# A helical minibinder against a putative collagen-binding protein

The target, a putative collagen-binding domain-containing protein from Cohnella ginsengisoli, or possibly one domain of it: MRHLKALIESRPYLSLAPAQELLASNLTGASYRVAARGDGYAYIYCPSGLYVEADGDVIPASSVEASWYDPRTGARTPAGIRDASGKLRYDAPSSGRGCDWVLTLEWTD

The starting binder, 75 residues long: SEEEEELVEAVEEAKEEYEEAMEEGDEDEALRALIFFFFNIVEFKDFVKKNGASEEAREFLERMIRLLEKFLERD

The two are predicted to dock like this:
């Protein structure tokens, strides 16, 4: 759990609020995505990997930086900086049982 | 309120799922349950902030945040 702790405590997590509006679409069942955001960042949990379709129009900035965090290993995989408009698709580095990923979105205004 | 009760139940269910997974040694389920426990606490905390809360609800939230921190200290 130390890698999950490291992610959560890297920012003031007690200021987070639910942010399902960041999701342009969602998946169902065991693959359901949950999202939370704070000031200038968001976490989107992806059980079993797959992908996220984020709504860039919801992000209060012109651009957004994304990375994938593996809560099992602490590995971060950059997913790029993109214009925060329209549907933004991010594909997790791996998918399937045991492939948990947290998509981290960061922006500044 | 019914919404408050639903959010409390969601937090408790994720906590119980984590505890059961740990007892069974199911590390995959334990991680998933702990992540949902975290997100459910975020949702409940936001509800309390926006709607106010009884002393019991605030005490419950504080206890769950302390449990979350305890669970995160495990490897």

The site on the target spans helical residues (including Leu4, Lys5, Ile8, Glu9, Tyr13 and Leu14), strand residues (Val34 to Ala36, Tyr43 and Tyr45) and loop residues such as Met1, Leu16 to Pro18, Pro71 and Arg72. The binder meets it with helices 2 and 3.

All structures and outcomes here come from computational prediction, with nothing measured in a laboratory. Each candidate is compared with its parent, the best design up to that point. Substitutions are always in the binder.

## The helix 2 face and the binder's tail

Tyrosine in place of Phe39, with lysine in place of Glu43, leaves computed binding about level. Phe39 lies against the target's Val34, Ala35, Ala36, Tyr43 and Tyr45, whereas tyrosine touches only Val34 and Pro18. Position 43 meets the target's Pro18 with either charge. The contacts do not explain why this loss costs so little. The starting design remains the parent.

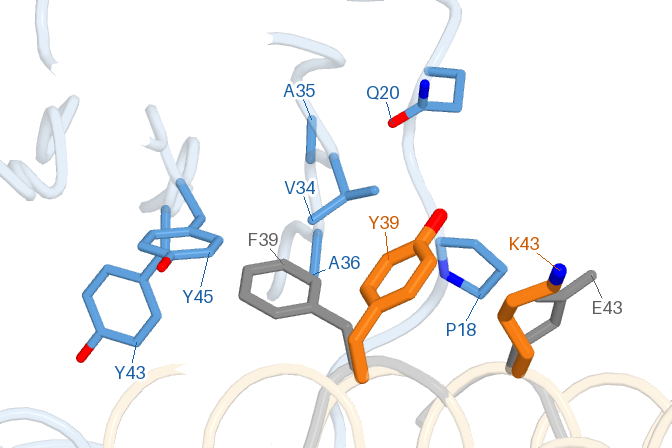
Tyrosine at 39 and lysine at 43 near the target's Pro18, Val34 and Tyr45, with old side chains gray, new ones orange and target residues blue. These views use one predicted model apiece and draw its polar contacts as dashes; the description keeps to bonds found in a majority of the models.

With methionine in place of both Phe38 and Lys45, and isoleucine in place of Leu72, computed binding goes down. Of the target's Ile8, Tyr13 and Leu16, all touched by Phe38, methionine keeps only Ile8. Met45 loses a hydrogen bond to the backbone of target Leu14, and Ile72, on helix 3, trades target Leu4 for Tyr13. Any of these could contribute.

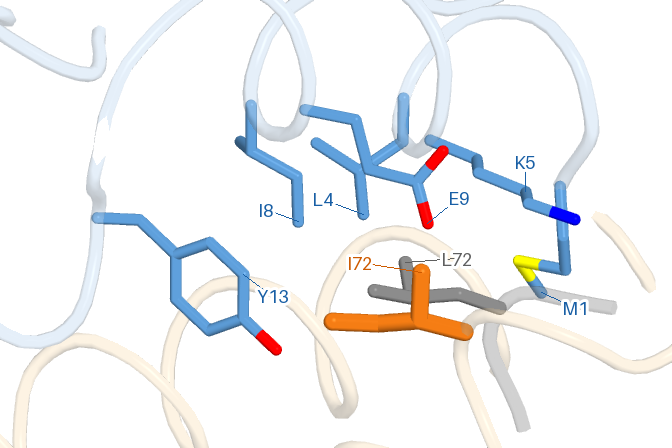
Isoleucine in place of Leu72, near the target's Leu4, Lys5, Ile8 and Tyr13.

Arginine in place of Glu5 and glutamine in place of Asp75 make no real difference to predicted binding. Position 5, on helix 1, has no lasting contact with the target, and the tail residue 75 only grazes the target's Met1 in either form.

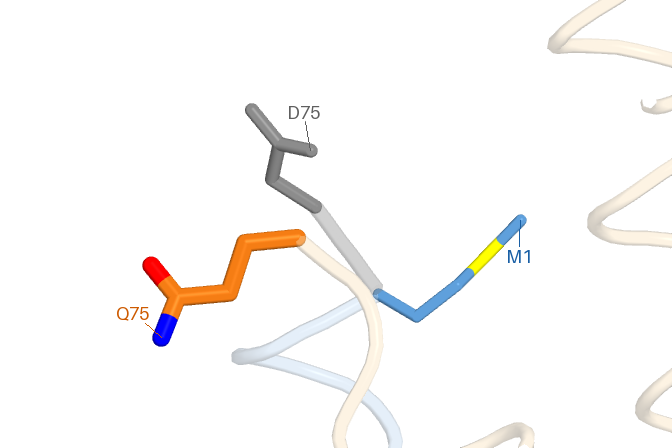
Glutamine in place of Asp75, beside the target's Met1.

Histidine in place of Arg32, paired with alanine in place of Leu34, is computed to be unfavorable. Histidine gains a hydrogen bond to the target's Tyr45 and rests against it and Pro47. Alanine keeps target Met1 but no longer reaches Leu4, and this lost hydrophobic contact may outweigh the gains.

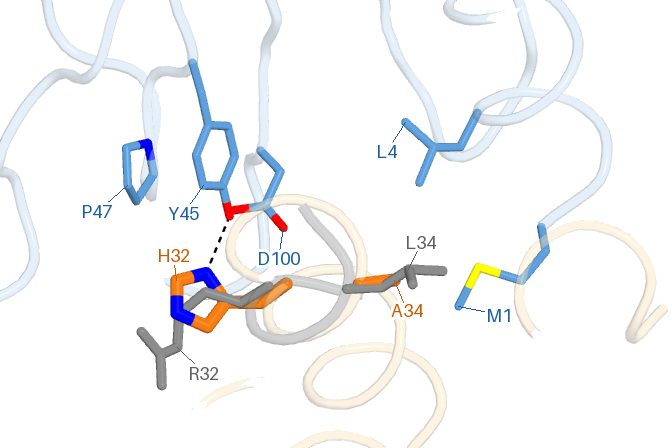
Histidine at 32 and alanine at 34, with the target's Met1, Leu4, Tyr45 and Pro47.

Asparagine in place of Phe36 and tyrosine in place of Phe38 are together predicted to diminish binding. Phe36 covers the target's Val34 and Tyr45, while the small, polar asparagine merely brushes Tyr45. Tyr38 gains a hydrogen bond to the backbone of target Tyr13 but leaves Leu16. Exchanging nonpolar contact for polar groups seems a poor trade here.

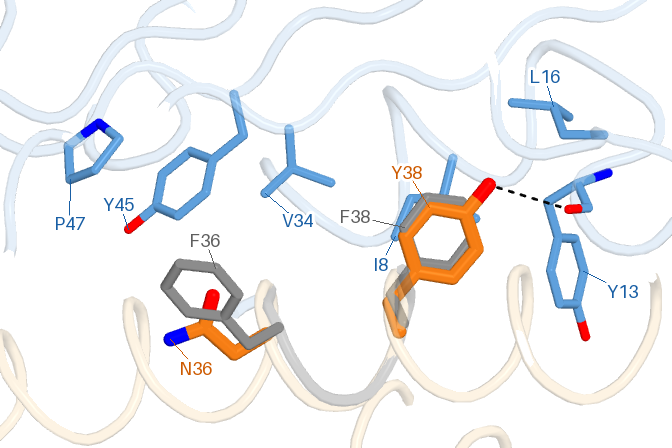
Asparagine at 36 and tyrosine at 38, with the target's Ile8, Tyr13, Leu16, Val34 and Tyr45.

Computed binding goes down with valine in place of Leu31 and alanine in place of Asp75. Valine retains the target's Met1, Pro71 and Arg72, and alanine settles against Met1, so the contacts offer no explanation. Valine's weaker preference for helices is one possibility.

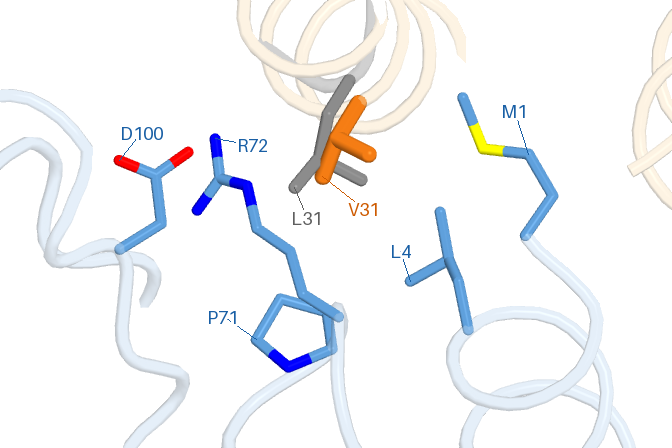
Valine in place of Leu31, near the target's Met1, Pro71 and Arg72.

Tyrosine in place of Val42, with isoleucine in place of Glu69, is predicted to diminish binding sharply. The model can no longer place the binder reliably. In the parent, Val42 sits against the target's Leu16 and Ala17, and Glu69, on helix 3, hydrogen-bonds to target Tyr13. A large ring may not fit at 42, though the pair cannot be separated.

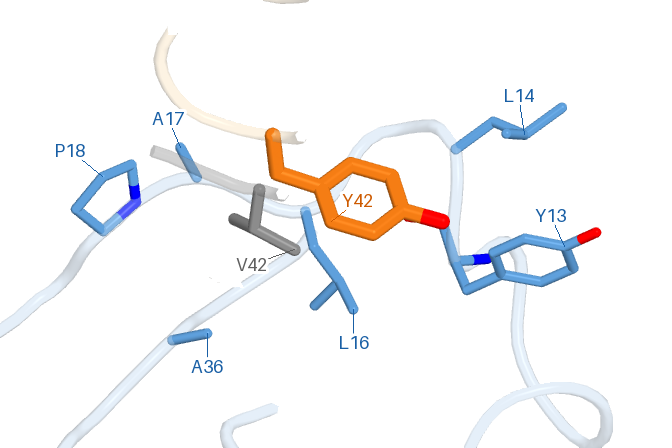
Tyrosine in place of Val42, with the target's Leu16, Ala17 and Pro18.

The candidate with histidine in place of Asp28 and tyrosine in place of Ile35 is computed to be strongly unfavorable. Histidine gives up the salt bridge to the target's Arg72 and touches Gly98 instead. Tyr35 keeps target Leu4 and Tyr45 and adds Pro71 and Val102, but the binder's Leu31, Leu34 and Phe39 each lose a contact. Both the missing charge pair and crowding by the ring are plausible causes.

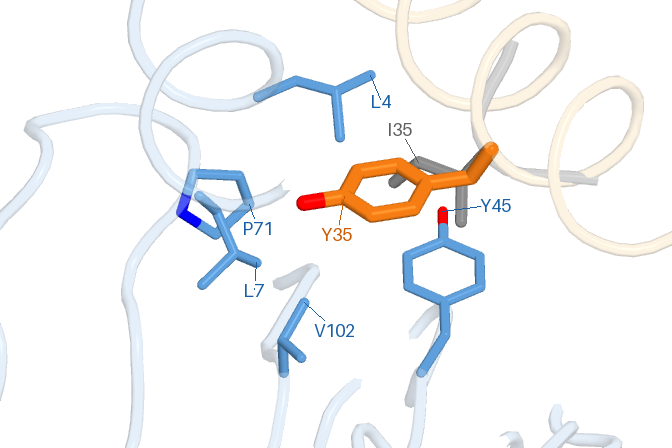
Tyrosine in place of Ile35, among the target's Leu4, Tyr45, Pro71 and Val102.

## Helix 3 and the target's charged edge

With leucine in place of Arg32 and aspartate in place of Glu73, computed binding goes down. Leucine makes fuller contact with the target's Tyr45. Asp73 preserves the salt bridge to target Lys5, but loses nonpolar contact with it and lies near the like-charged Glu9. The binder's Phe36 also leaves target Val34, as in the other candidate that replaces Arg32.

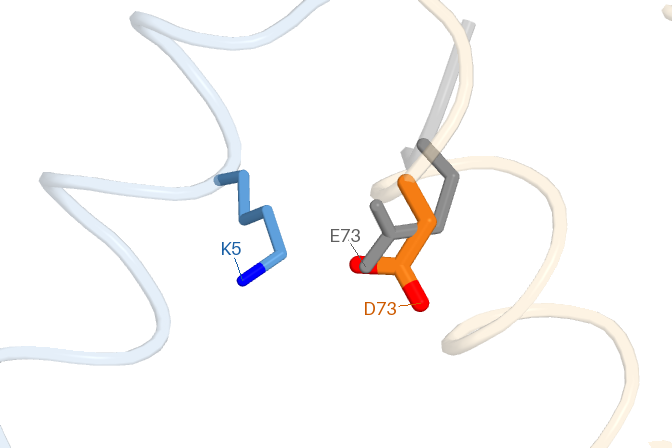
Aspartate in place of Glu73, beside the target's Lys5.

Methionine in place of Glu43, phenylalanine in place of Glu69 and leucine in place of Glu73 are unfavorable as a set in the computation. Met43 still touches the target's Pro18. Phe69 lies against target Glu9 and Tyr13 without the hydrogen bond, and Leu73 touches Lys5 without the salt bridge. Removing both polar links at a charged edge may be the cost.

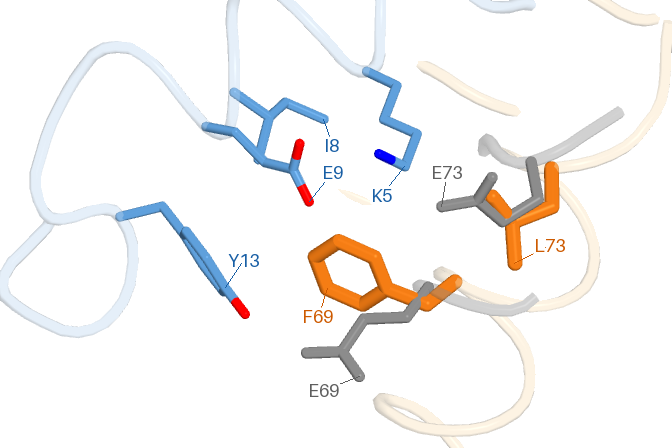
Phenylalanine at 69 and leucine at 73, with the target's Lys5, Glu9 and Tyr13.

Lysine in place of Met64, with glutamine in place of Asp75, is predicted to boost binding. Gln75 now rests against the target's Met1 and Arg2, while position 64, on helix 3, makes no persistent target contact. The same glutamine appeared in a neutral candidate, so Lys64 may help indirectly, but neither is tested alone. This candidate becomes the parent.

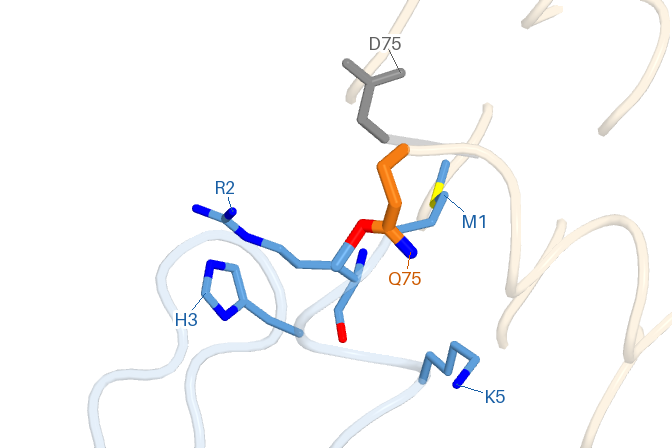
Glutamine in place of Asp75, near the target's Met1 and Arg2.

## Where the binder meets the target's Tyr13 and Leu14

Computed binding goes down steeply with tyrosine in place of Leu34 and glutamine in place of Val42. No dependable bound arrangement emerges. The parent's residues fit against nonpolar target side chains: Met1 and Leu4 for position 34, Leu16 and Ala17 for 42. Both replacements are larger and more polar, which may suit neither spot.

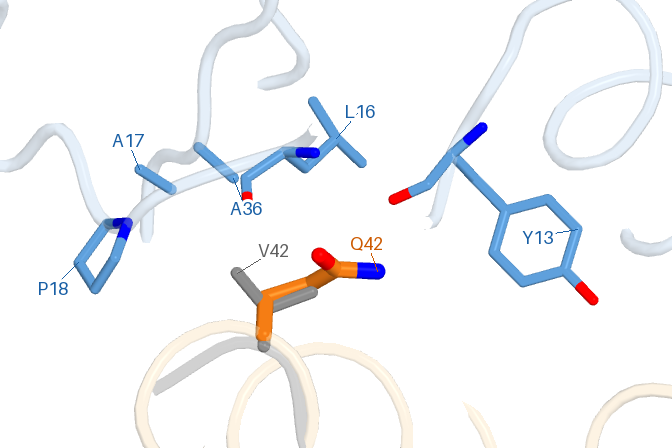
Glutamine in place of Val42, laid onto the parent's pose, near the target's Leu16, Ala17 and Pro18.

With asparagine in place of Lys45 and aspartate in place of Glu73, computed binding goes up. Asn45 keeps the hydrogen bond to the backbone of target Leu14, while giving up nonpolar contact with it. The binder's Lys49 now bonds to that backbone too, and its Asp46 reaches target Ala17. Perhaps the shorter side chain makes room for its neighbors. Asp73 retains the salt bridge to target Lys5. Both substitutions carry forward.

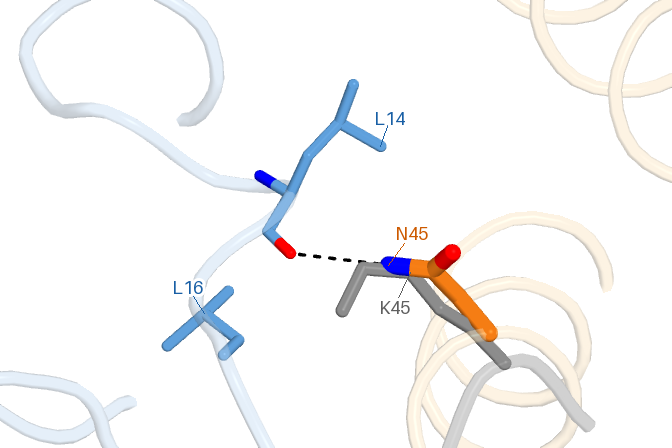
Asparagine in place of Lys45, beside the target's Leu14 and Leu16.

Glutamine in place of Phe39 and phenylalanine in place of Glu69 are computed to be highly unfavorable. Gln39 touches the target's Val34 and bonds to the Ala35 backbone but abandons Ala36, Tyr43 and Tyr45. Phe69 trades its hydrogen bond for wider contact with target Lys5, Ile8, Glu9 and Tyr13. The salt bridge from binder Asp28 to target Arg72 also vanishes. Since tyrosine at 39 was tolerated, an aromatic ring may matter there.

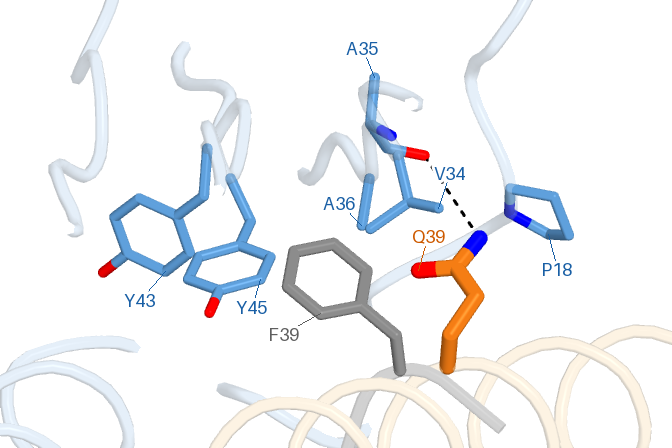
Glutamine in place of Phe39, with the target's Val34, Ala35, Tyr43 and Tyr45.

Arginine in place of Tyr18, leucine in place of Phe36 and phenylalanine in place of Glu69 are jointly predicted to boost binding. Position 18, on helix 1, loses a faint touch on the target's Met1, and Leu36 keeps target Tyr45 but not Val34. Phe69 lies against target Lys5, Glu9 and Tyr13, removing a like-charge pairing with Glu9. Binder Asp28 gains a salt bridge to target Arg97. Phe69 also appeared in two unfavorable candidates, so its share is unclear. All three enter the parent.

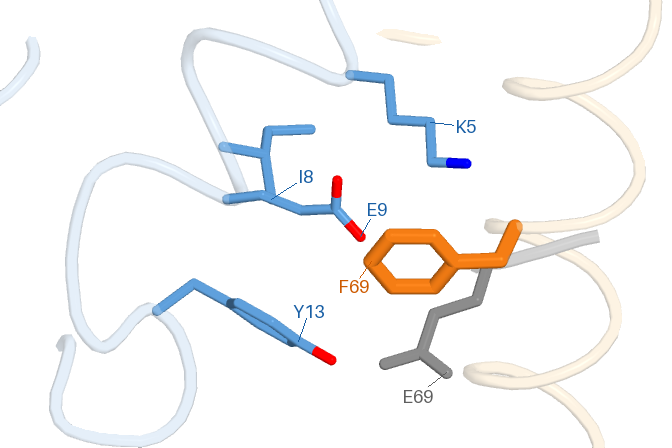
Phenylalanine in place of Glu69, near the target's Lys5, Glu9 and Tyr13.

## The rim of the interface

Histidine in place of Glu27 and glutamate in place of Asp73 leave predicted binding essentially unchanged. Position 27, on helix 2, stays clear of the target. Glu73 touches target Lys5 without a salt bridge, suggesting that this bridge is dispensable here. The parent stays.

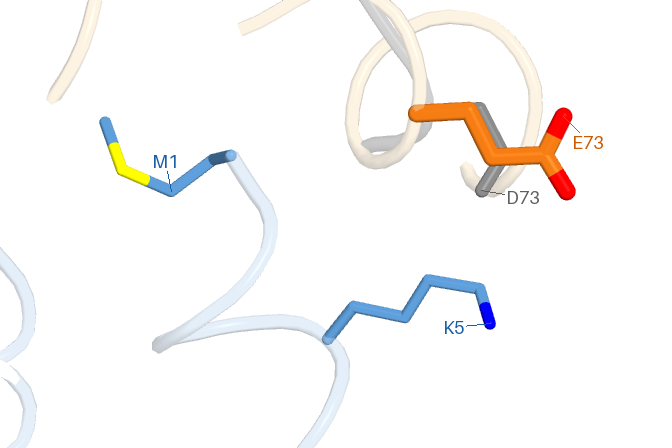
Glutamate in place of Asp73, near the target's Met1 and Lys5.

Serine in place of Glu27, lysine in place of Asn45 and glycine in place of Ser54 send computed binding far down. Neither 27 nor the loop position 54 holds a target contact, and Lys45 still bonds to the backbone of target Leu14. Elsewhere, binder Asp28 loses target Arg97, Arg32 loses Tyr45, and Phe38 loses Tyr13. The result fits a preference for asparagine at 45, although serine and glycine could also loosen the binder's fold.

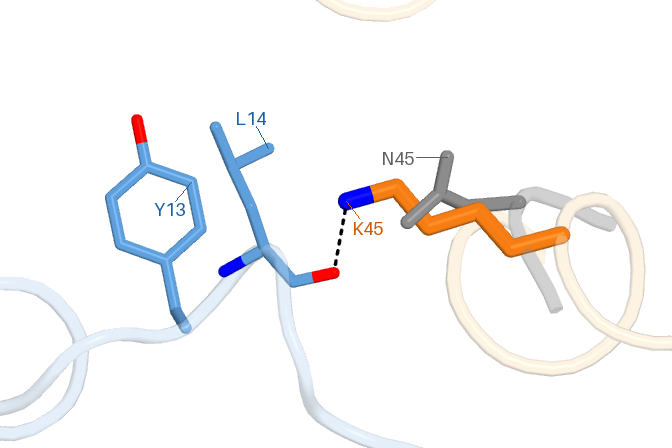
Lysine in place of Asn45, beside the target's Tyr13 and Leu14.

The candidate with glycine in place of Ser1 and glutamate in place of both Phe69 and Arg74 is computed to be favorable. Glu69 regains its hydrogen bond to the target's Tyr13, despite lying near Glu9. Binder Phe38 gains target Tyr43 and Ile65 recovers Leu14, while Asp28 loses Arg97 and Leu31 loses Met1. Positions 1 and 74 have no stable target contact, but indirect effects cannot be excluded. All three substitutions are kept.

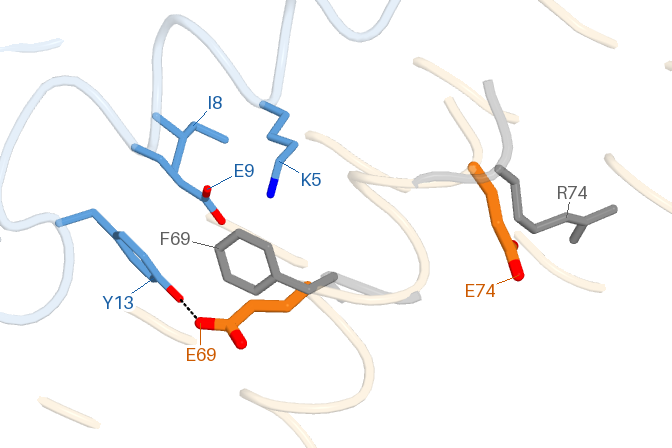
Glutamate in place of Phe69, near the target's Lys5, Glu9 and Tyr13.

## The whole interface

That candidate is the best overall: GEEEEELVEAVEEAKEEREEAMEEGDEDEALRALILFFFNIVEFNDFVKKNGASEEAREFLERKIRLLEKFLDEQ

Its interface is confidently modelled, and its predicted binding is far better than the starting design's. It differs from the start at Gly1, Arg18, Leu36, Asn45, Lys64, Asp73, Glu74 and Gln75.

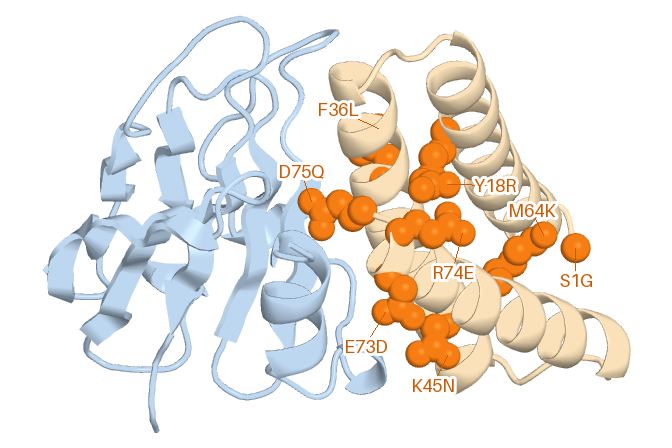
The final complex, with the target pale blue, the binder pale orange and side chains that differ from the start as orange spheres.

The predictions favor a nonpolar face on the binder's helix 2, though every candidate combines substitutions, so preferences at single positions are inferences. Leu34 and Ile35 cover the target's Leu4, and Ile35 and Leu36 meet its Tyr45. Aromatic rings suit 38, against target Ile8, Tyr13, Leu16 and Tyr43, and 39, against the strands. Compact Val42 fits target Leu16 and Ala17. From helix 3, Ile65, Leu68 and Leu72 add hydrophobic contact with the target's helical residues.

Around this core, the predictions favor polar partners: Asp28 for the target's Arg72, Asn45 and Lys49 for its Leu14 backbone, and an acid at 73 near its Lys5. Position 69 accepts glutamate or phenylalanine beside target Tyr13, depending on the other substitutions.

The changes to avoid, on this computed evidence, are bulkier or more polar side chains at 34, 35 and 42, smaller ones at 31 and 34, loss of the rings at 38 and 39, and removal of the charge at 28 or 32.